Designing a nanobody against a bacterial DUF5615 domain-containing protein

The target, a bacterial DUF5615 domain-containing protein: MKFLVDENVRKEVIEFLESSGYEVLLVPPGAEDEEIAQIAKETKSIILTHDQHFANILAYPPQEFSGIIRIKIHPPKAEDITAALHNLLNKLSYEEINKRLIVLEKDGFRIR

The starting nanobody, numbered sequentially rather than by an antibody scheme: QVQLQESGGGLVQAGGSLRLSCAASERISSFAAIGWFRQGPGKEREFAAAIDLSYGRTYYADSVKGRFTISRDNDKNTVYLQMNSLKPDDTAVYYCAAPRLFIISAPGRPSAWDYWGQGTQVTVSS

The predicted pose of the binder on its target:
């Protein structure tokens, strides 16, 4: 699995994904949402983001992507995000993430 | 087009130091990362060091870890490779490179880097 992240994703979350054996792709700093979306399609990577704009299914239809994981955890503690990601990735295969919008919460996740 | 230019190569005795510079035609902050590769006589191009330009994380090949330090200076729009405790085996053409997209988990693959400088020769004599 490949994850596409921007600079708003905590360094500790990136380290968790790397230590778990996943490929992590970093966009250029300040990349626009449309540029990030195009990169995700070209690389077939899962978007991992805090930005609720990617949860807008009219702007970013999930079926056009290899998965969108929107982090909705407050406060955004790295340990809570990594625990929630760990749980999600243990329960869902790539095929179950592909073409889906997933909302990541402190105590679980919702597939839209 | 993105242009990268290396400088600072030359001849140095073993145990000595050199600092390489990489200047870019665009602001370095617009890249996800800047890296250094090297190619010794009769060898394939190999990864030496990289710095990501969002978090400032540094990456080193095992062969240079502890001896080489990569850094950046945003004011001068330059990335540096400080090379200390040089050995004859460090003799190579050193290339500055930048990717369109930085693959954090595998910085050592030359094919993942899109823009390359022309190279600068470093020769370490015994």
């Amino acid at each position: 699995m490949k994850f596409l992240v921007d600079e708003n994703v905590r360094k500790e979350v990136i380290e968790f994904l790397e230590s778990s054996g996943y490929e992590v792709l970093l966009v250029p700093p300040g990349a626009e949402d449309e540029e990030i979306a195009q990169i995700a399609k070209e690389t077939k990577s899962i978007i991992l983001t805090h930005d609720q704009h990617f949860a807008n299914i009219l702007a970013y239809p999930p079926q056009e992507f290899s998965g969108i994981i929107r982090i909705k955890i407050h406060p955004p503690k790295a340990e809570d995000i990594t625990a929630a990601l760990h749980n999600l990735l243990n329960k869902l295969s790539y095929e179950e993430i592909n073409k889906r919008l997933i909302v990541l919460e402190k105590d679980g996740f919702r597939i839209r | 087009q993105v242009q990268l230019q290396e400088s600072g190569g030359g001849l140095v005795q073993a145990g000595g130091s050199l600092r390489l510079s990489c200047a870019a035609s665009e602001r370095i902050s617009s890249f996800a990362a800047i890296g250094w590769f090297r190619q010794g006589p009769g060898k394939e191009r190999e990864f030496a060091a990289a710095i990501d330009l969002s978090y400032g994380r540094t990456y080193y090949a095992d062969s240079v870890k502890g001896r080489f330090t990569i850094s950046r200076d945003n004011d001068k729009n330059t990335v540096y490779l400080q090379m200390n405790s040089l050995k004859p085996d460090d003799t190579a053409v050193y290339y500055c490179a930048a990717p369109r997209l930085f693959i954090i988990s595998a910085p050592g693959r030359p094919s993942a880097w899109d823009y390359w400088g022309q190279g600068t020769q470093v020769t370490v004599s015994s």

Every structure and binding outcome here is predicted by computation, not measured.

1. Does Tyr55→Leu + Arg57→Lys improve the fit to the target? In the binder's CDR2 loop, Tyr55 hydrogen-bonds to the backbone of target Asp6 and Val9 and rests against Glu7, Lys11, Ile14 and Leu26, while binder Arg57 forms a salt bridge with target Glu18. No, predicted binding worsens. The mutant has no reliable bound position. Leucine lacks tyrosine's ring and hydroxyl, though either replacement could be responsible.

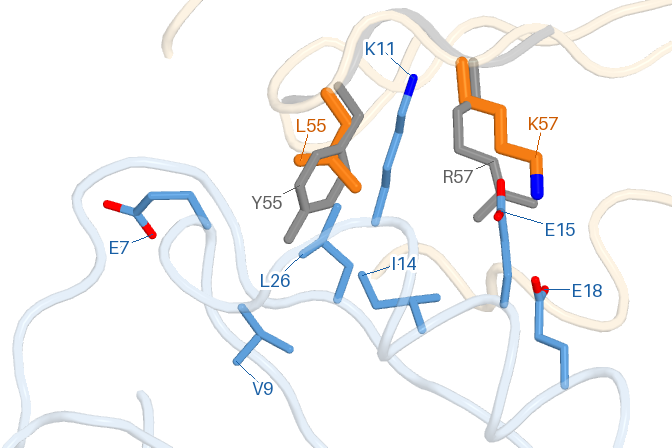
Tyr55→Leu + Arg57→Lys near target Lys11, Ile14 and Glu18, with old side chains gray, new ones orange and target residues blue. The close-ups each come from a single predicted structure, whose polar contacts are dashed; some don't hold up in repeat predictions, and the text doesn't count them.

2. What verdict would you give Ser54→Asn + Tyr55→Ile? Binder Ser54 grazes target Glu7, Leu26 and Pro29, beside the far more involved tyrosine. Unfavourable; predicted binding goes down. The complex is too uncertain to interpret, but suspicion falls on the tyrosine, missing from both mutants so far.

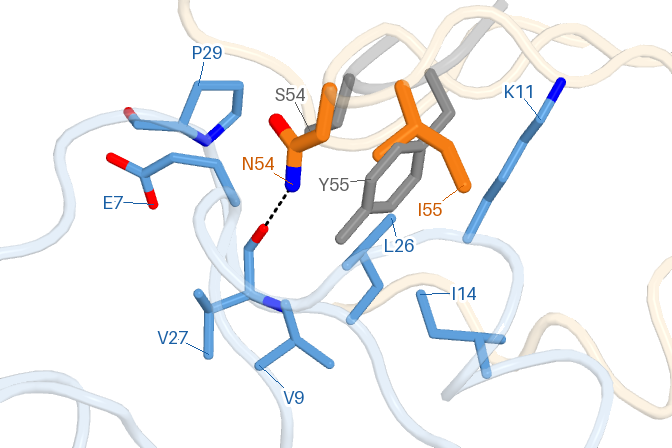
Ser54→Asn + Tyr55→Ile near target Glu7, Leu26 and Pro29.

3. What would you expect from Tyr55→Val + Ser105→Val? The same tyrosine goes, along with a CDR3 serine that skims target Glu18, Tyr22, Glu23 and Val24. Binding is predicted to weaken. No convincing arrangement emerges, perhaps because valine is too short to cover the surface the ring occupied.

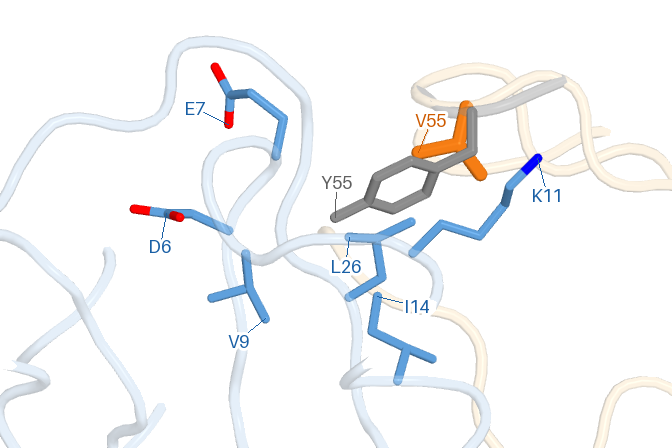
Tyr55→Val, laid onto the earlier design's pose, near target Asp6, Val9 and Ile14.

4. Does Tyr55→Ile alone improve complementarity where the tyrosine meets target Asp6, Val9 and their neighbours? No, modelled binding worsens. Placement is again uncertain, and this time a single replacement is responsible. Hydrophobicity alone seems insufficient: the site probably needs tyrosine's reach and its hydrogen bonds to the target backbone.

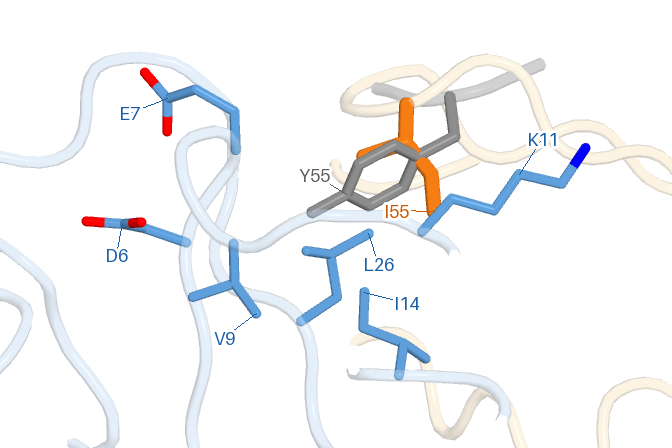
Tyr55→Ile near target Asp6, Val9, Ile14 and Leu26.

5. How would you judge Arg57→Lys + Ile103→Val + Ser105→Gly? The arginine pairs with target Glu18, the isoleucine lies against target Glu23 and Leu25, and the serine brushes the same strand. Unfavourably; computed binding drops. Without a dependable pose, the cause could be either shortened contact residue or the flexibility glycine adds to CDR3.

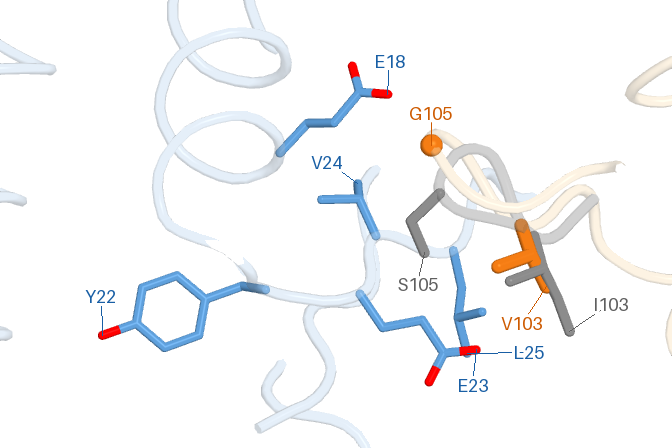
Ile103→Val + Ser105→Gly near target Glu23, Val24 and Leu25.

6. What might Ser54→Ala + Leu101→Tyr + Phe102→Leu do to binding? The serine makes only glancing contacts. In CDR3, Leu101 touches target Leu25, Val27 and Ile39, and binder Phe102 shares a backbone hydrogen bond with target Leu26. Predicted binding strengthens greatly, and this mutant replaces the starting design as the baseline. Its Tyr101 spans target Leu25 and the helical Ile39 and Thr43, while its Leu102 keeps the backbone bond and adds packing against target Leu26. Elsewhere, binder Ala32 meets target Pro28, binder Ile104 packs against target Val24, and binder Arg100 forms a salt bridge with target Glu42. The longer tyrosine may seat the loop better, though no replacement is tested alone.

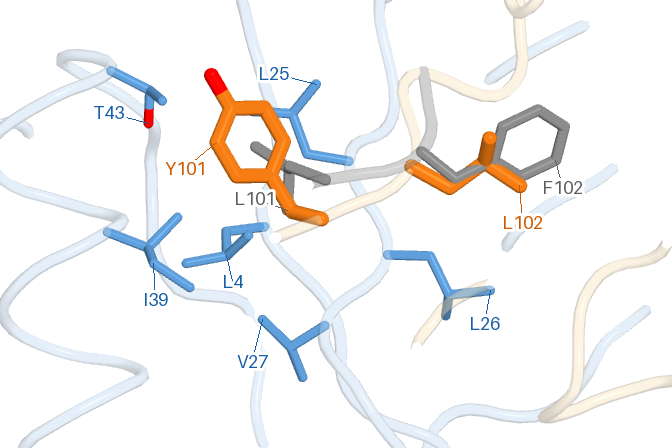
Leu101→Tyr + Phe102→Leu near target Leu25, Leu26, Ile39 and Thr43.

7. Does Asp52→Ile + Ile103→Leu make a better interface? Binder Asp52 leans on target Leu26, and binder Ile103 on target Glu23 and Leu25. No, predicted binding worsens. The new leucine keeps both partners, but Ile52 hardly reaches target Leu26, and binder Ala32 loses target Pro28. The aspartate may help shape CDR2, although the two effects cannot be separated.

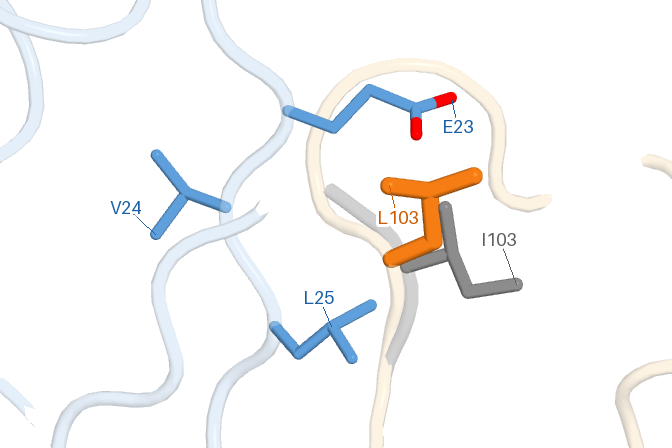
Ile103→Leu beside target Glu23, Val24 and Leu25.

8. What is your verdict on Arg57→Met? In the baseline, this arginine lies along target Lys11 and forms a salt bridge with target Glu18. Favourable; predicted binding goes up, and Met57 joins the baseline. The bridge disappears, but methionine still packs against target Lys11, and binder Leu53 gains contact with target Pro29. An uncharged chain probably suits the lysine's hydrocarbon stem better than another positive residue does, and exposed salt bridges often contribute little.

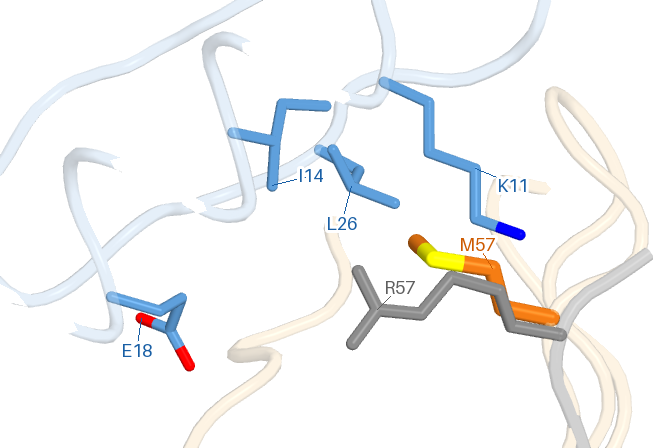
Arg57→Met near target Lys11, Ile14 and Glu18.

9. What effect, if any, would you expect of Tyr55→Ser + Ile104→Ala? The tyrosine bonds to target Asp6 and Val9, while the isoleucine contacts target Glu18, Val24 and Leu26 and pairs its backbone with that of Val24. Binding is predicted to weaken sharply. The nanobody cannot be placed with confidence, plausibly because both loops lose a large packing side chain at once.

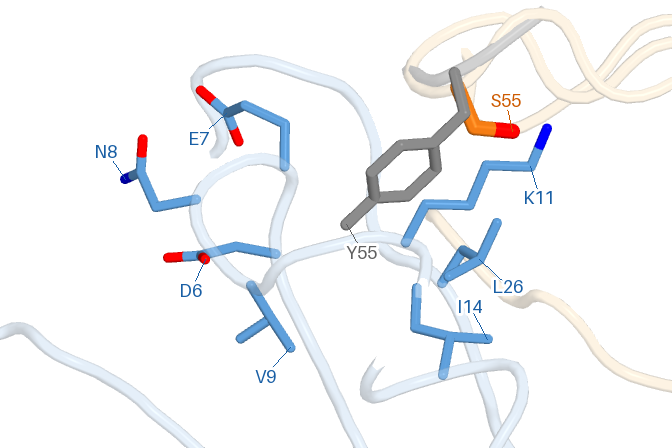
Tyr55→Ser, laid onto the earlier design's pose, near target Asp6, Val9 and Leu26.

10. Does Leu102→Tyr + Ala106→Lys improve complementarity? The leucine both packs against target Leu26 and bonds to its backbone, whereas the alanine has no lasting target contact. Yes, modelled binding improves, and both replacements enter the baseline. Binder Lys106 forms a salt bridge with target Glu23. Binder Tyr102 keeps only the backbone bond, and binder Leu53 loses target Pro29. The new charge pair is the likelier source of the gain, though it is not isolated.

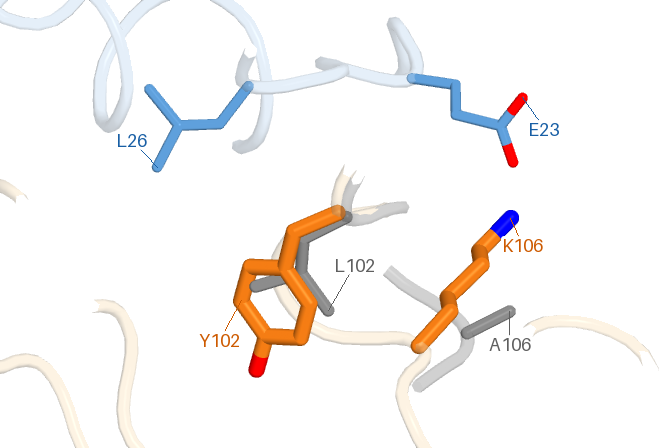
Leu102→Tyr + Ala106→Lys with target Glu23 and Leu26.

11. How would you rate Met57→Ser, which changes the side chain resting on target Lys11? Unfavourable; computed binding falls. Serine hydrogen-bonds to that lysine, but binder Asp52, Tyr55 and Ile104 lose their packing against target Leu26, Glu7 and Glu18, respectively. A hydrogen bond that competes with water seems a poor trade for methionine's nonpolar length.

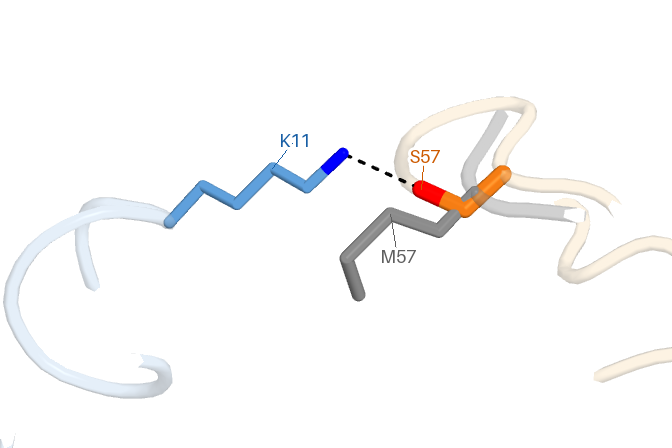
Met57→Ser beside target Lys11.

12. What would you expect Tyr102→Leu + Ile103→Val + Pro110→Val to do? The tyrosine shares a backbone bond with target Leu26, the isoleucine now packs only against target Glu23, and the proline has no steady partner. Probably nothing; predicted binding stays about level, and the baseline stands. The leucine adds packing with target Leu26 and binder Val103 with target Leu25, while binder Val110 stays uninvolved. Extra contacts need not bring a net gain.

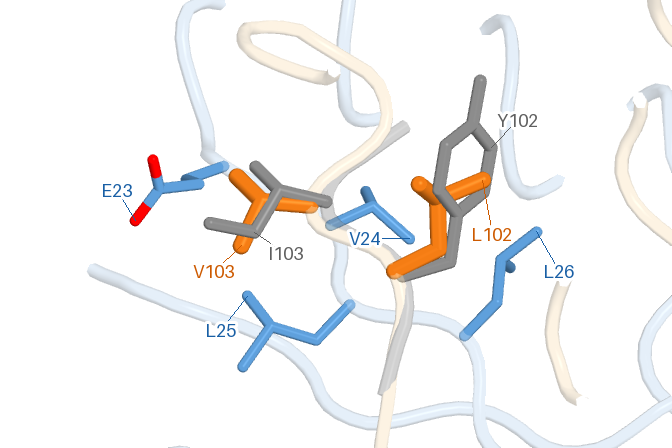
Tyr102→Leu + Ile103→Val along target Glu23 to Leu26.

13. Does Tyr101→Leu + Tyr102→Phe improve the fit? The first tyrosine covers target Leu25, Ile39 and Thr43, and the second pairs with target Leu26 through its backbone. No, predicted binding is far worse. Leucine trades target Thr43 for Val27, and binder Ala54 loses target Glu7. Since phenylalanine keeps the backbone bond and adds packing, losing Tyr101 is the more plausible cause, consistent with mutant 6.

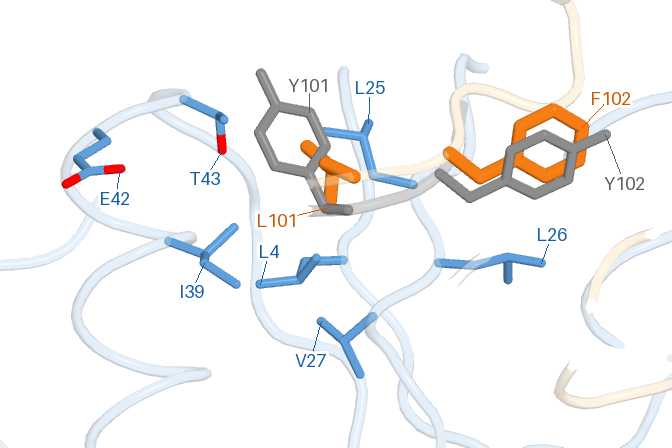
Tyr101→Leu + Tyr102→Phe near target Leu25, Leu26, Ile39 and Thr43.

14. What verdict fits Tyr102→Leu + Ile103→Val + Arg109→Ser? The first two residues meet target Leu26 and Glu23, respectively, and the arginine makes no consistent contact. Neutral; modelled binding is roughly flat, so the baseline is kept. The added packing of mutant 12 returns, and binder Ala32 and Leu53 reach target Val27 and Pro29. Binder Ser109 finds no partner, suggesting that this position matters little.

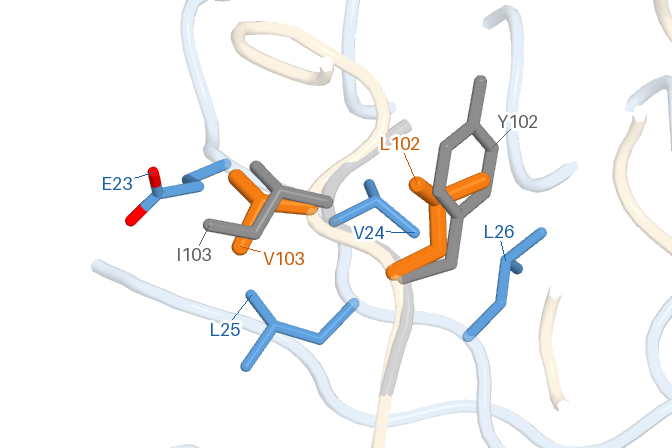
Tyr102→Leu + Ile103→Val beside target Glu23, Leu25 and Leu26.

15. How might Ile103→Val + Pro107→Arg change binding, if at all? The isoleucine touches target Glu23, while the proline has no stable target contact. It is predicted to strengthen, and this mutant becomes the baseline. Valine contacts both target Glu23 and Leu25, but the arginine gains no steady partner. Contacts do not explain the gain, since Val103 also appears in two neutral mutants. The arginine might alter the loop's shape or attract acidic target residues from a distance.

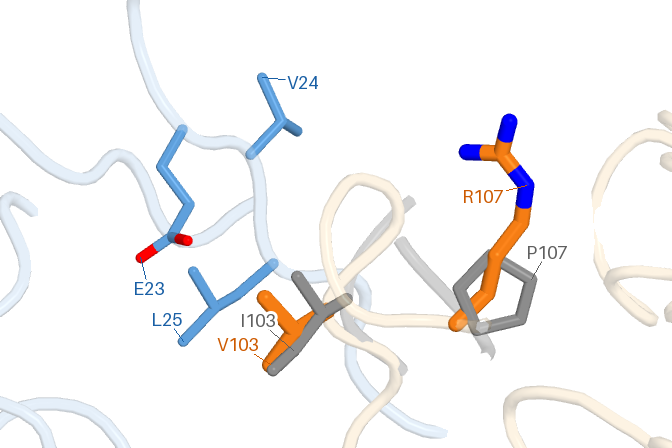
Ile103→Val + Pro107→Arg with target Glu23, Val24 and Leu25.

16. Does Ala32→Val + Met57→Arg improve the interface? The CDR1 alanine sits against target Pro28, and the methionine against target Lys11. No, computed binding worsens greatly. No trustworthy pose remains. Restoring arginine reverses the favourable replacement of mutant 8, and the branched valine may also crowd the target's proline.

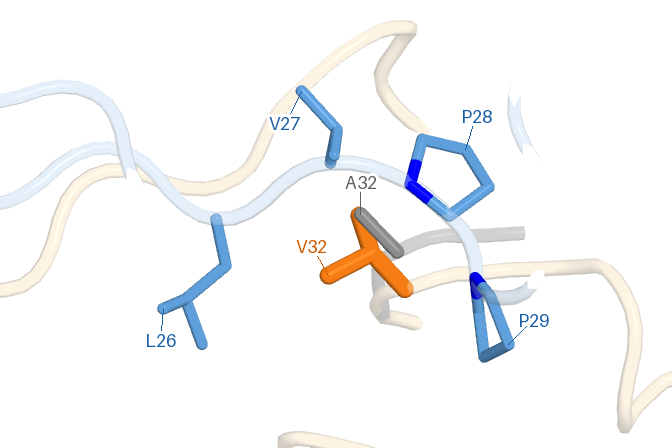
Ala32→Val near target Val27, Pro28 and Pro29.

17. What verdict would you give Ser30→Trp + Met57→Tyr + Arg100→Ser? The serine lightly touches target Pro28 and Pro29, the methionine rests on target Lys11, and the arginine pairs with target Glu42. Very unfavourable; predicted binding drops steeply. The bound arrangement is unresolved, so crowding by either new ring and loss of the salt bridge all remain possible causes.

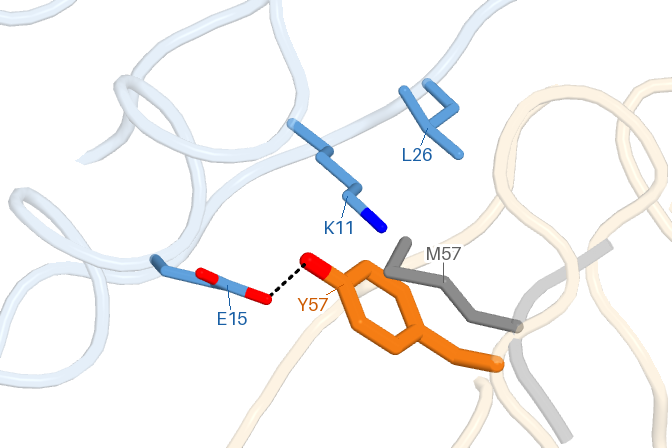
Met57→Tyr near target Lys11, Glu15 and Leu26.

The best design is mutant 15, with a confidently modelled interface and far better predicted binding than the start. It carries Ser54→Ala + Arg57→Met + Leu101→Tyr + Phe102→Tyr + Ile103→Val + Ala106→Lys + Pro107→Arg.

Its sequence: QVQLQESGGGLVQAGGSLRLSCAASERISSFAAIGWFRQGPGKEREFAAAIDLAYGMTYYADSVKGRFTISRDNDKNTVYLQMNSLKPDDTAVYYCAAPRYYVISKRGRPSAWDYWGQGTQVTVSS

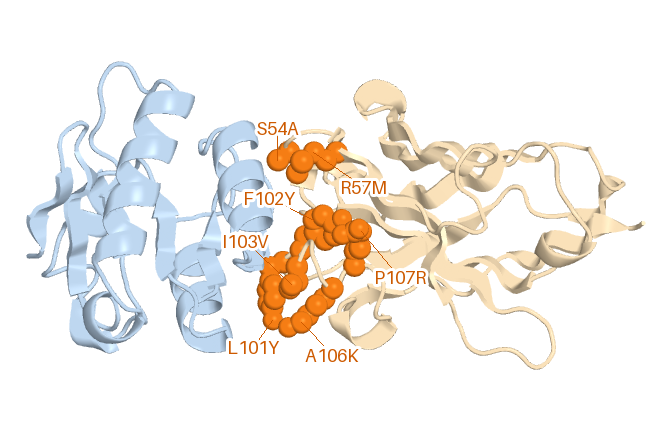
The whole final complex, with the target pale blue, the binder pale orange and side chains that differ from the start as orange spheres.

The predictions favour a CDR3 that runs along the target's strand, with binder positions 102 and 104 making backbone bonds to target Leu26 and Val24. Position 102 appears to accept leucine or tyrosine, while Val103 and Ile104 supply nonpolar packing. Binder Tyr101 reaches across to target Ile39 and Thr43, and the positive Arg100 and Lys106 pair with target Glu42 and Glu23. Support for these choices comes from combined replacements.

The clearest preferences lie in the binder's CDR2: tyrosine at 55, to pack and hydrogen-bond at once, and a flexible, uncharged methionine at 57 against target Lys11. The predictions argue against small or aliphatic residues at binder position 55 and against arginine or serine at 57. More tentatively, they discourage enlarging the binder's Ala32, shrinking its Ile104, or giving up its Asp52, Arg100 or Tyr101.